# Shaping a minibinder against a Brachionus AD domain protein

The target was an AD domain-containing protein from Brachionus, possibly just one domain of it: MTEAIDPSYLYQHLKKYVEIQLKSRKKETKVGWVYTIDPVSLSYVLVEFMSDEPKNVTVIMGEEVAQVKILPVTDIDENTYSSIQNKLHSLFSESVGLDQNLKAELINEEFLIKRRNELIKWLNKNRLPVKLDTYENNENLSVINILDTVFIKPPYEEQTCESTNEIILDRVQNLIKNLN

The starting design was a 67-residue helical minibinder: QLSYDELVRQAVEAAKKGDPEKVNELFEEYARRYRAEHGANPLFVQSLRLFFRAIFFLFRAFARRRQ

Computed backbone of the complex, before any changes:
């Protein structure tokens, strides 16, 4: 079930005040503001506030979630609500130094951007002009478009090249092979 | 091989202990496995990065506030 969730469903719940009913035999509930959701396991990170000060963090494993209900926030004045929203946004904004602890090779998107840029330079050096087309709905990734004839999709490998011109396709695939 | 849920559970425990290297190790393992099984889906990878970052930084922020 976790892998079938529409990403837009996750977006609808971010920064919302929610009640999460647990699967336990006691039908226990947890209440808080959604900071983020793991899109695969559907685990939730909730932050609890006293007035506008964050007081507690709870992580609820996706396997424990029975139901999520978005609660109305009509009892909170506008200044407190805005402060909570700002604090949810900024709670980790000063985390640049901690990014190096989570800086693995493994922010897949950053790796793909680097690979794309290296390949673009290599193709230009070999006199193949490149345009960048949109890749699906991701603003940060691109399809490499060579002369409207060869299209190289992430992860920018020989196998992800598409073309109706086998001669140009073979040339581009060999160039990719030589870069690796 | 740990399940995705177990990786998250271990990341939470590592974050509570203030062990950023372990949290990063668990994120790396999760991300490598996700890419192998599902390919490079940028929306999910970005959300996954934010999730692990949130776990570590949130528990670290609260540890600093527990004075």
């Amino acid at each position: 079930m976790t892998e079938a969730i529409d990403p837009s469903y996750l977006y609808q719940h971010l920064k919302k005040y929610v009640e999460i009913q647990l699967k336990s035999r006691k039908k226990e509930t947890k209440v808080g503001w959604v900071y983020t959701i793991d899109p695969v396991s559907l685990s939730y990170v909730l932050v609890e506030f006293m007035s506008d000060e964050p007081k507690n963090v709870t992580v609820i494993m996706g396997e424990e979630v029975a139901q999520v209900k978005i609660l109305p926030v009509t009892d909170i004045d506008e200044n407190t609500y805005s402060s909570i929203q700002n604090k949810l946004h900024s709670l980790f904004s000063e985390s640049v130094g901690l990014d190096q602890n989570l800086k693995a090779e493994l922010i897949n998107e950053e790796f793909l951007i680097k690979r794309r840029n290296e390949l673009i330079k290599w193709l230009n050096k070999n006199r193949l002009p490149v345009k960048l087309d949109t890749y699906e709905n991701n603003e940060n990734l691109s399809v490499i478009n060579i002369l409207d004839t060869v299209f190289i999709k992430p992860p920018y490998e020989e196998q992800t090249c598409e073309s109706t011109n086998e001669i140009i396709l073979d040339r581009v695939q060999n160039l990719i092979k030589n870069l690796n | 091989q740990l399940s995705y849920d177990e990786l998250v559970r271990q990341a939470v425990e590592a974050a509570k202990k203030g062990d950023p290297e372990k949290v990063n190790e668990l994120f790396e393992e999760y991300a490598r496995r996700y890419r192998a099984e599902h390919g490079a889906n940028p929306l999910f990878v970005q959300s996954l990065r934010l999730f692990f970052r949130a776990i570590f930084f949130l528990f670290r922020a609260f540890a600093r506030r527990r004075q």

The site on the target included strands bearing Tyr35, Thr36, Val57 and Val59, loops bearing Pro39, Val40 and Met61, and helices bearing Phe92 and Leu106. All structures and binding changes here came from a computational model, and none was measured.

Each variant was built on the baseline, the best design up to that point, and compared with it. The first baseline was the starting design, which the model could not place confidently on the target.

## The binder's second and third helices

The first variant, F56H, was classified as affinity-neutral in the prediction. It replaced a hydrophobic ring in helix 3 with a smaller, more polar one. Neither version had a reliable pose, so there were no contacts to compare, and the baseline stayed.

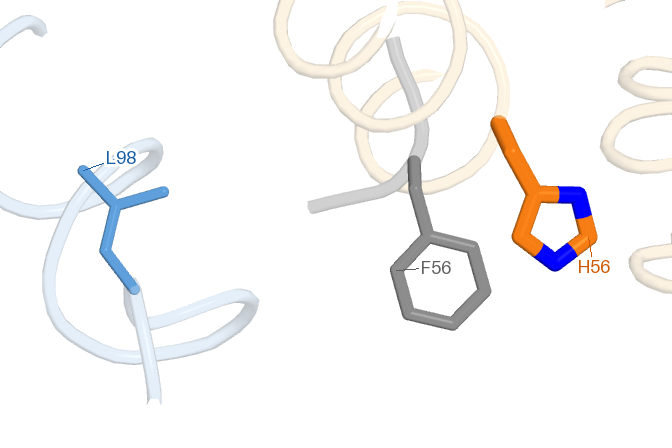
F56H near target Leu98, with the old side chain in gray, the new one in orange and the target in blue. Throughout, dashed lines are the polar contacts of just the one model drawn; the text follows the consensus of the predictions, so the two can differ.

Our model estimated that L58D diminished binding, and the edit was dropped. Aspartate is charged and a poorer helix former than leucine, which may have hurt helix 3. With both poses uncertain, contacts could not explain the loss.

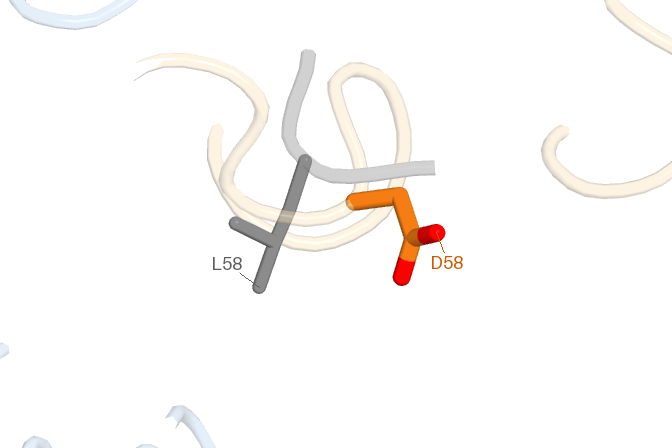
L58D, with the old binder laid onto the new pose and no target residue close enough to draw.

Where R49L was made, predicted affinity was preserved. Exchanging a positive charge for a hydrophobic side chain in helix 3 left the binder's placement unresolved, and the edit was set aside.

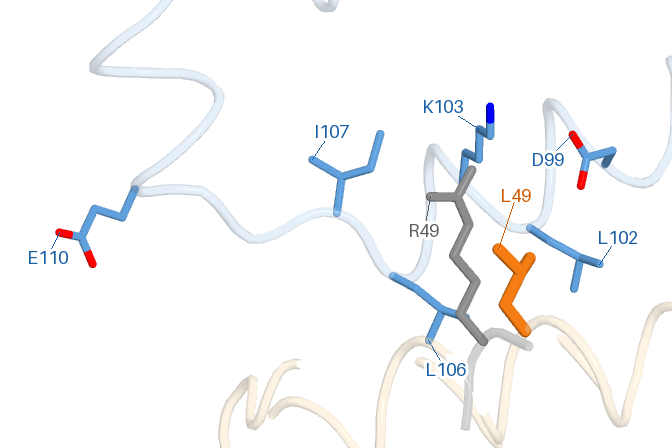
R49L with target residues including Lys103, Leu106 and Ile107.

Variant A31Y, scored against the target, showed no real change in computed affinity. The large ring added to helix 2 brought no dependable pose, so Ala31 remained.

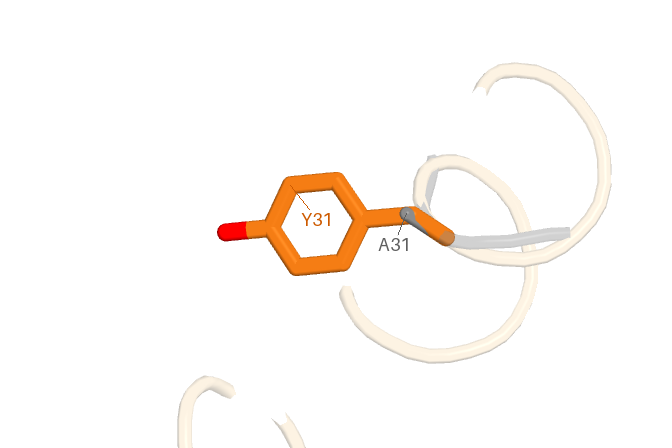
A31Y, with the old binder laid onto the new pose and no target residue within drawing range.

R49K was classed as neutral for predicted affinity and was not kept. Lysine retained the charge that leucine had removed, yet the pose was just as uncertain. None of the three side chains tried here stood out.

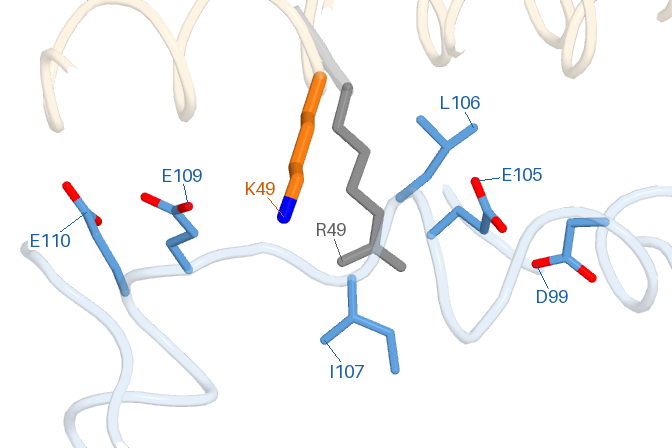
R49K with target residues including Leu106, Glu109 and Glu110.

Our model estimated that E28Q and F59Y together left binding about the same. This time contacts could be read: the binder's Tyr59 in helix 3 lay against target Val57, while its Gln28 in helix 2 found no consistent partner. Neither edit was carried forward.

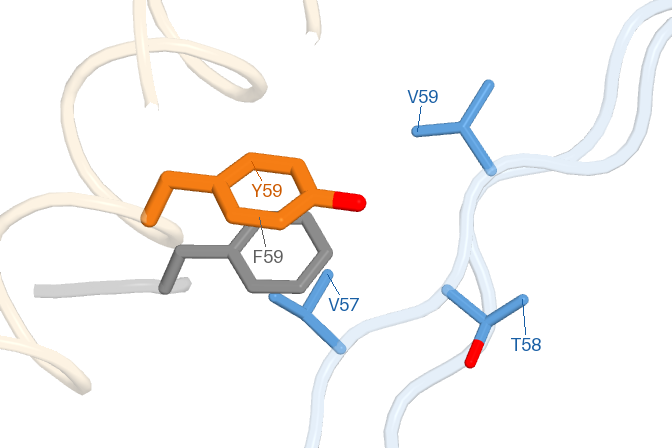
F59Y with target Val57, Thr58 and Val59.

## Positions 46 and 47 in helix 3

With Q46R, predicted affinity climbed, and this variant became the baseline. Where the glutamine version had no trustworthy pose, the binder's Arg46 packed against target Leu106. Arginine has a hydrocarbon stem beneath its charged tip, and that stem may have covered the leucine while the charge stayed in water.

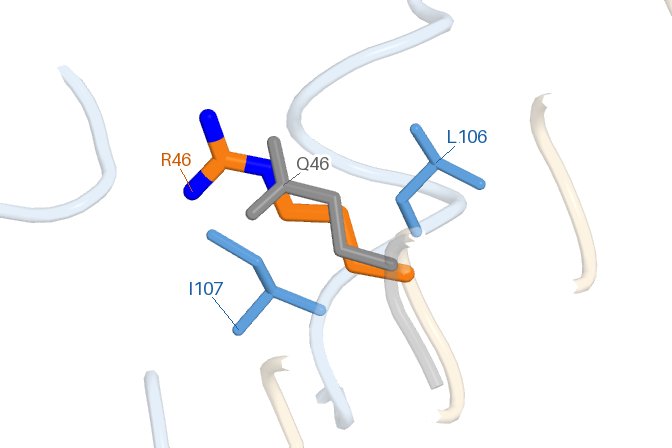
Q46R with target Leu106 and Ile107, the old binder laid onto the new pose.

Variant S47L gave a large gain in computed affinity and was carried forward. The binder's Ser47 had already touched target Pro39, and leucine kept that partner, probably offering a better hydrophobic match to the proline ring along with a stronger preference for helix.

The whole binder also moved. Its Asp5 gained a hydrogen bond to target Ser43, its Phe44 reached target Ile5, and its Ala54 made a backbone hydrogen bond to target Tyr35. Meanwhile, binder Leu48 and Leu58 left target Val40 and Leu91, respectively. The benefit may have owed as much to this reseating as to the leucine's own packing.

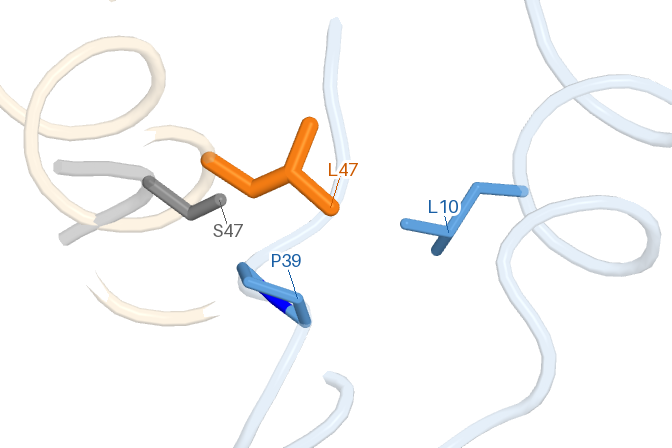
S47L with target Leu10 and Pro39.

At the same position, L47R was classified as strongly affinity-reducing by the model, so leucine stayed. Arginine still met target Pro39 and added packing and a hydrogen bond with target Tyr11. But the pose shifted: binder Asp5 lost target Ser43 and Met61, and binder Phe44 lost target Ile5. New contacts, including a salt bridge from binder Arg9 to target Glu63, did not compensate. Serine, leucine and arginine together suggested that this spot preferred a nonpolar side chain.

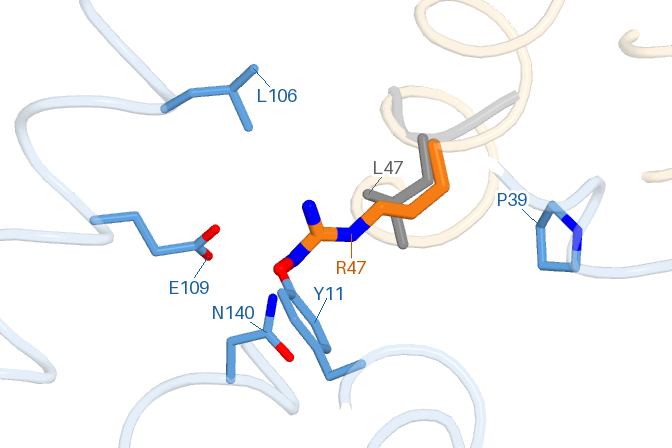
L47R with target residues including Tyr11 and Pro39, the old binder laid onto the new pose.

## Helix 1 and the middle of helix 3

Our model estimated that R9M, in helix 1, did not appreciably change binding, and Arg9 was retained. Both side chains rested on target Met61, suggesting that this contact needed no charge. Binder Tyr4 came off target Val40, and binder Asp5 lost hydrogen bonds to target Ser43 and the Glu63 backbone, with no evident net cost.

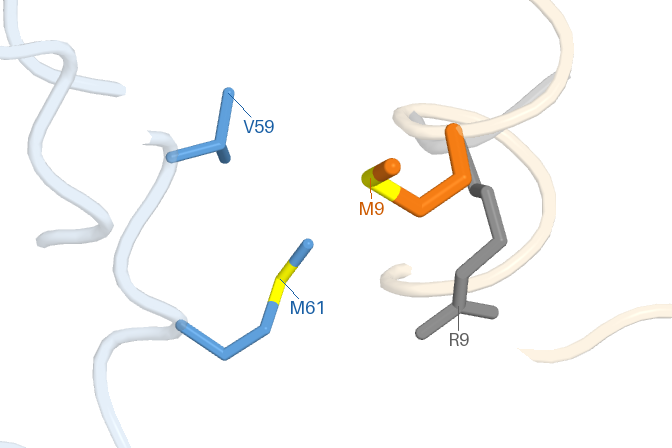
R9M with target Val59 and Met61, the old binder laid onto the new pose.

Where L50V and A61V were made together, predicted affinity slipped, and both were discarded. Binder Leu50 had packed against target Phe92 and Val96; valine kept Phe92 but traded Val96 for Leu102. Binder Ala61 had grazed target Leu91, whereas valine there made no lasting contact. Binder Ala54 also lost its packing on target Thr36. Valine branches close to the backbone and suits helices less well than leucine or alanine, so either edit could have contributed.

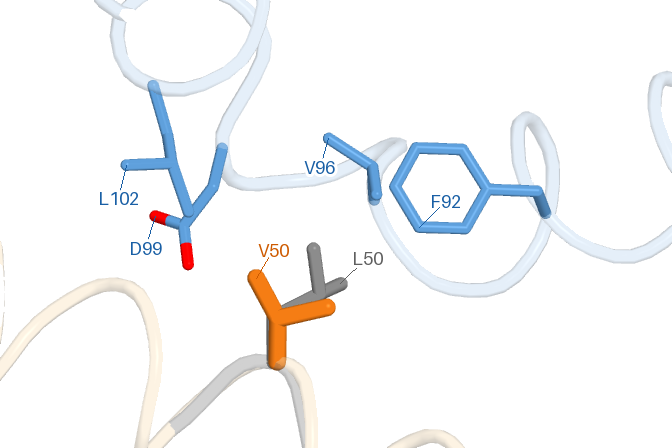
L50V with target Phe92, Val96, Asp99 and Leu102, the old binder laid onto the new pose.

The variant combining E28P and A54E showed a large loss in computed affinity and was rejected. The model could no longer place it reliably. Binder Glu28 had had no regular partner, but proline could have disrupted helix 2. Binder Ala54 had sat against target Tyr35 and Thr36, where a partly buried negative charge might have been costly. The two effects could not be separated.

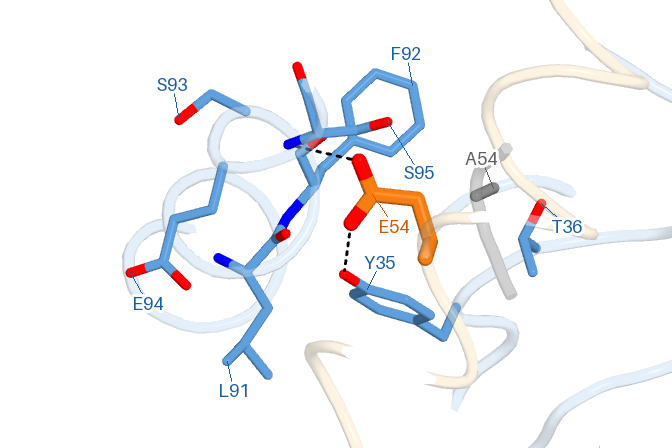
A54E with target residues including Tyr35, Thr36 and Phe92.

R53A with I55V was classed as sharply reducing predicted affinity, leaving the baseline unchanged. Binder Arg53 had packed against target Asp99, while alanine only brushed target Leu106. Binder Ile55 had lightly touched target Tyr35, Thr36 and Val45, and valine kept only the last. Binder Asp5 lost target Ser43 and Met61, and the backbone bond from binder Ala54 to target Tyr35 disappeared, though some contacts formed elsewhere. Shortening two side chains may have loosened the fit, but neither edit was tested alone.

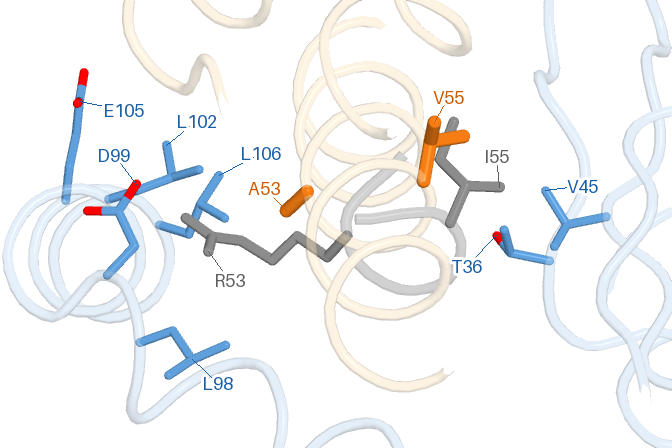
R53A and I55V with target residues including Thr36, Val45, Asp99 and Leu106.

Our model estimated that A54Q and I55L together boosted binding, and both entered the baseline. Binder Gln54 kept alanine's contacts with target Tyr35 and Thr36, added a hydrogen bond to Thr36 and reached target Phe92. Binder Leu55 touched the target only lightly, as isoleucine had, now at Val45 and Val59. The pose shifted, bringing binder Leu58 onto target Leu91.

Glutamine's neutral amide can both donate and accept hydrogen bonds, a plausible match for a threonine beside aromatic rings. It is close to glutamate in size, so bulk alone seemed an unlikely cause of the earlier loss with E28P and A54E. Still, the credit here belonged to the pair.

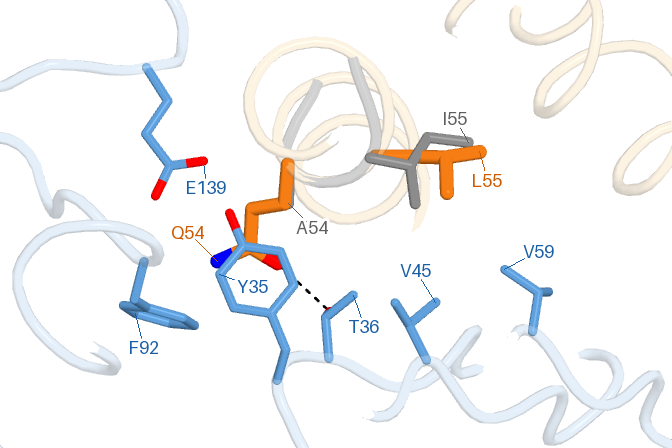
A54Q and I55L with target residues including Tyr35, Thr36, Val45 and Phe92, the old binder laid onto the new pose.

## The flanks of the interface

With L43R and R60H, both in helix 3, predicted affinity fell, and neither was kept. Binder Leu43 had only skimmed target Pro7, while arginine formed a salt bridge with target Glu109. Neither side chain at binder position 60 held a steady contact. Binder Leu50 gained target Leu106, but binder Leu48 and Arg65 lost their packing on target Pro39 and Pro54, respectively. Those losses may have outweighed the salt bridge, since exposed ion pairs often contribute little.

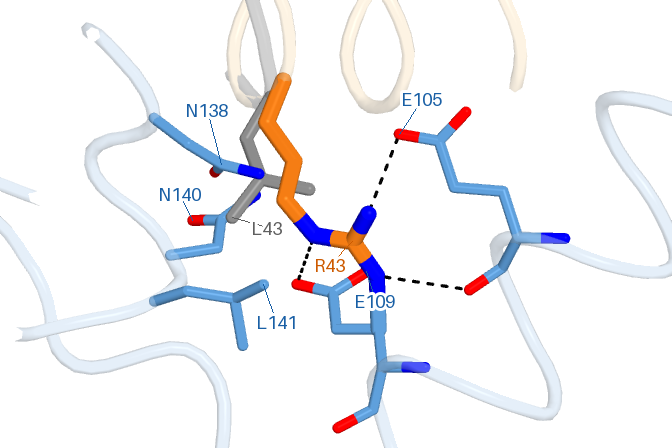
L43R with target residues including Glu105 and Glu109, the old binder laid onto the new pose.

Variant V8N, in helix 1, showed essentially no change in computed affinity and was not adopted. Asparagine preserved valine's packing on target Met61 and added hydrogen bonds to target Asp38, Ser41 and Ser43. Binder Arg9 also paired with target Glu64. Polar groups must give up water to bond with each other, which may explain why these additions brought no advantage.

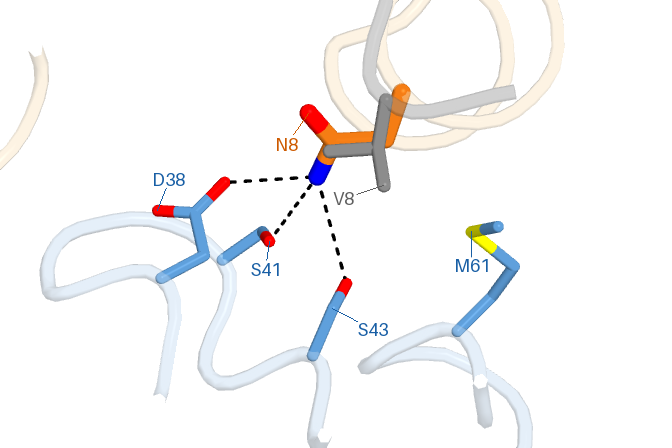
V8N with target Asp38, Ser41, Ser43 and Met61.

F44M with F62M was classified as affinity-enhancing in the prediction and became the baseline. At binder position 44, methionine kept target Ile5 and Pro39 and exchanged Pro7 for Val40. At binder position 62, it kept target Pro54, Lys55 and Val57 but let go of Asn56. Binder Leu48 gained target Val40, while binder Leu58 left target Leu91. Flexible methionines may have followed these surfaces better than rigid rings did, although their individual shares were unknown.

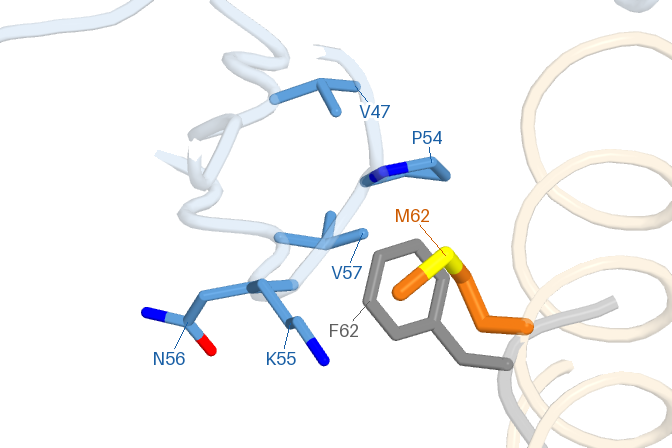
F62M with target Val47, Pro54, Lys55, Asn56 and Val57.

Our model estimated that L43E left binding roughly unchanged, so leucine remained. In this baseline, binder Leu43 lay against target Glu110; glutamate found no stable partner, perhaps repelled by the like charge. The pose shifted, with binder Leu48 leaving target Pro39 and Val40 and binder Gln54 leaving target Ser95. The contacts did not explain why these losses mattered so little.

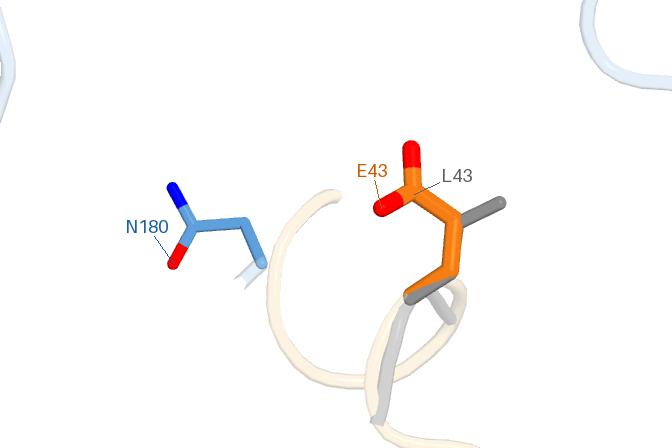
L43E with target Asn180, the old binder laid onto the new pose.

## The assembled interface

The best design carried F44M, Q46R, S47L, A54Q, I55L and F62M, all in helix 3. It had a confidently modelled interface and was predicted to bind far better than the start.

Its sequence was: QLSYDELVRQAVEAAKKGDPEKVNELFEEYARRYRAEHGANPLMVRLLRLFFRQLFFLFRAMARRRQ

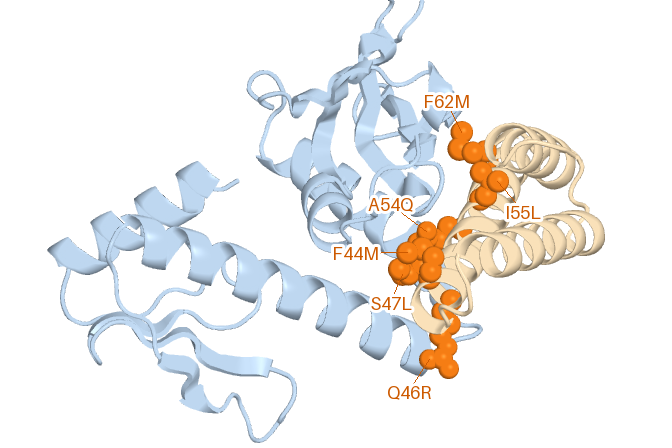
The final complex, with the target in pale blue, the binder in pale orange and side chains that differ from the start as orange spheres.

## What this target wants from a binder

The predictions favored a largely hydrophobic face on helix 3. The clearest single-edit evidence supported leucine at binder position 47, against target Pro39 and finally Ile107, and arginine at binder position 46, over target Leu106. Paired edits supported glutamine at binder position 54, bonding to target Thr36, with leucine at 55. They also supported methionines at binder positions 44 and 62, against the target's Pro39 loop and Pro54 strand, respectively.

Unchanged residues completed the modelled interface. Binder Tyr4, Tyr34 and Leu48 covered target Val40, and binder Phe51, Leu58 and Phe59 lay across the target's strands. On the polar side, binder Asp5 and Tyr30 hydrogen-bonded to target Ser43 and Asp38, while binder Arg60 and Arg65 paired with target Glu94 and Glu53. Most of these positions were never edited alone.

The predictions disfavored arginine at binder position 47 and aspartate at 58. With less certainty, because the edits came in pairs, they argued against proline at 28, glutamate at 54, valine at 50 or 61, shorter side chains at 53 and 55, and L43R with R60H. Extra hydrogen bonds and salt bridges were no guarantee of a predicted gain, and the favored designs relied mainly on nonpolar packing along helix 3.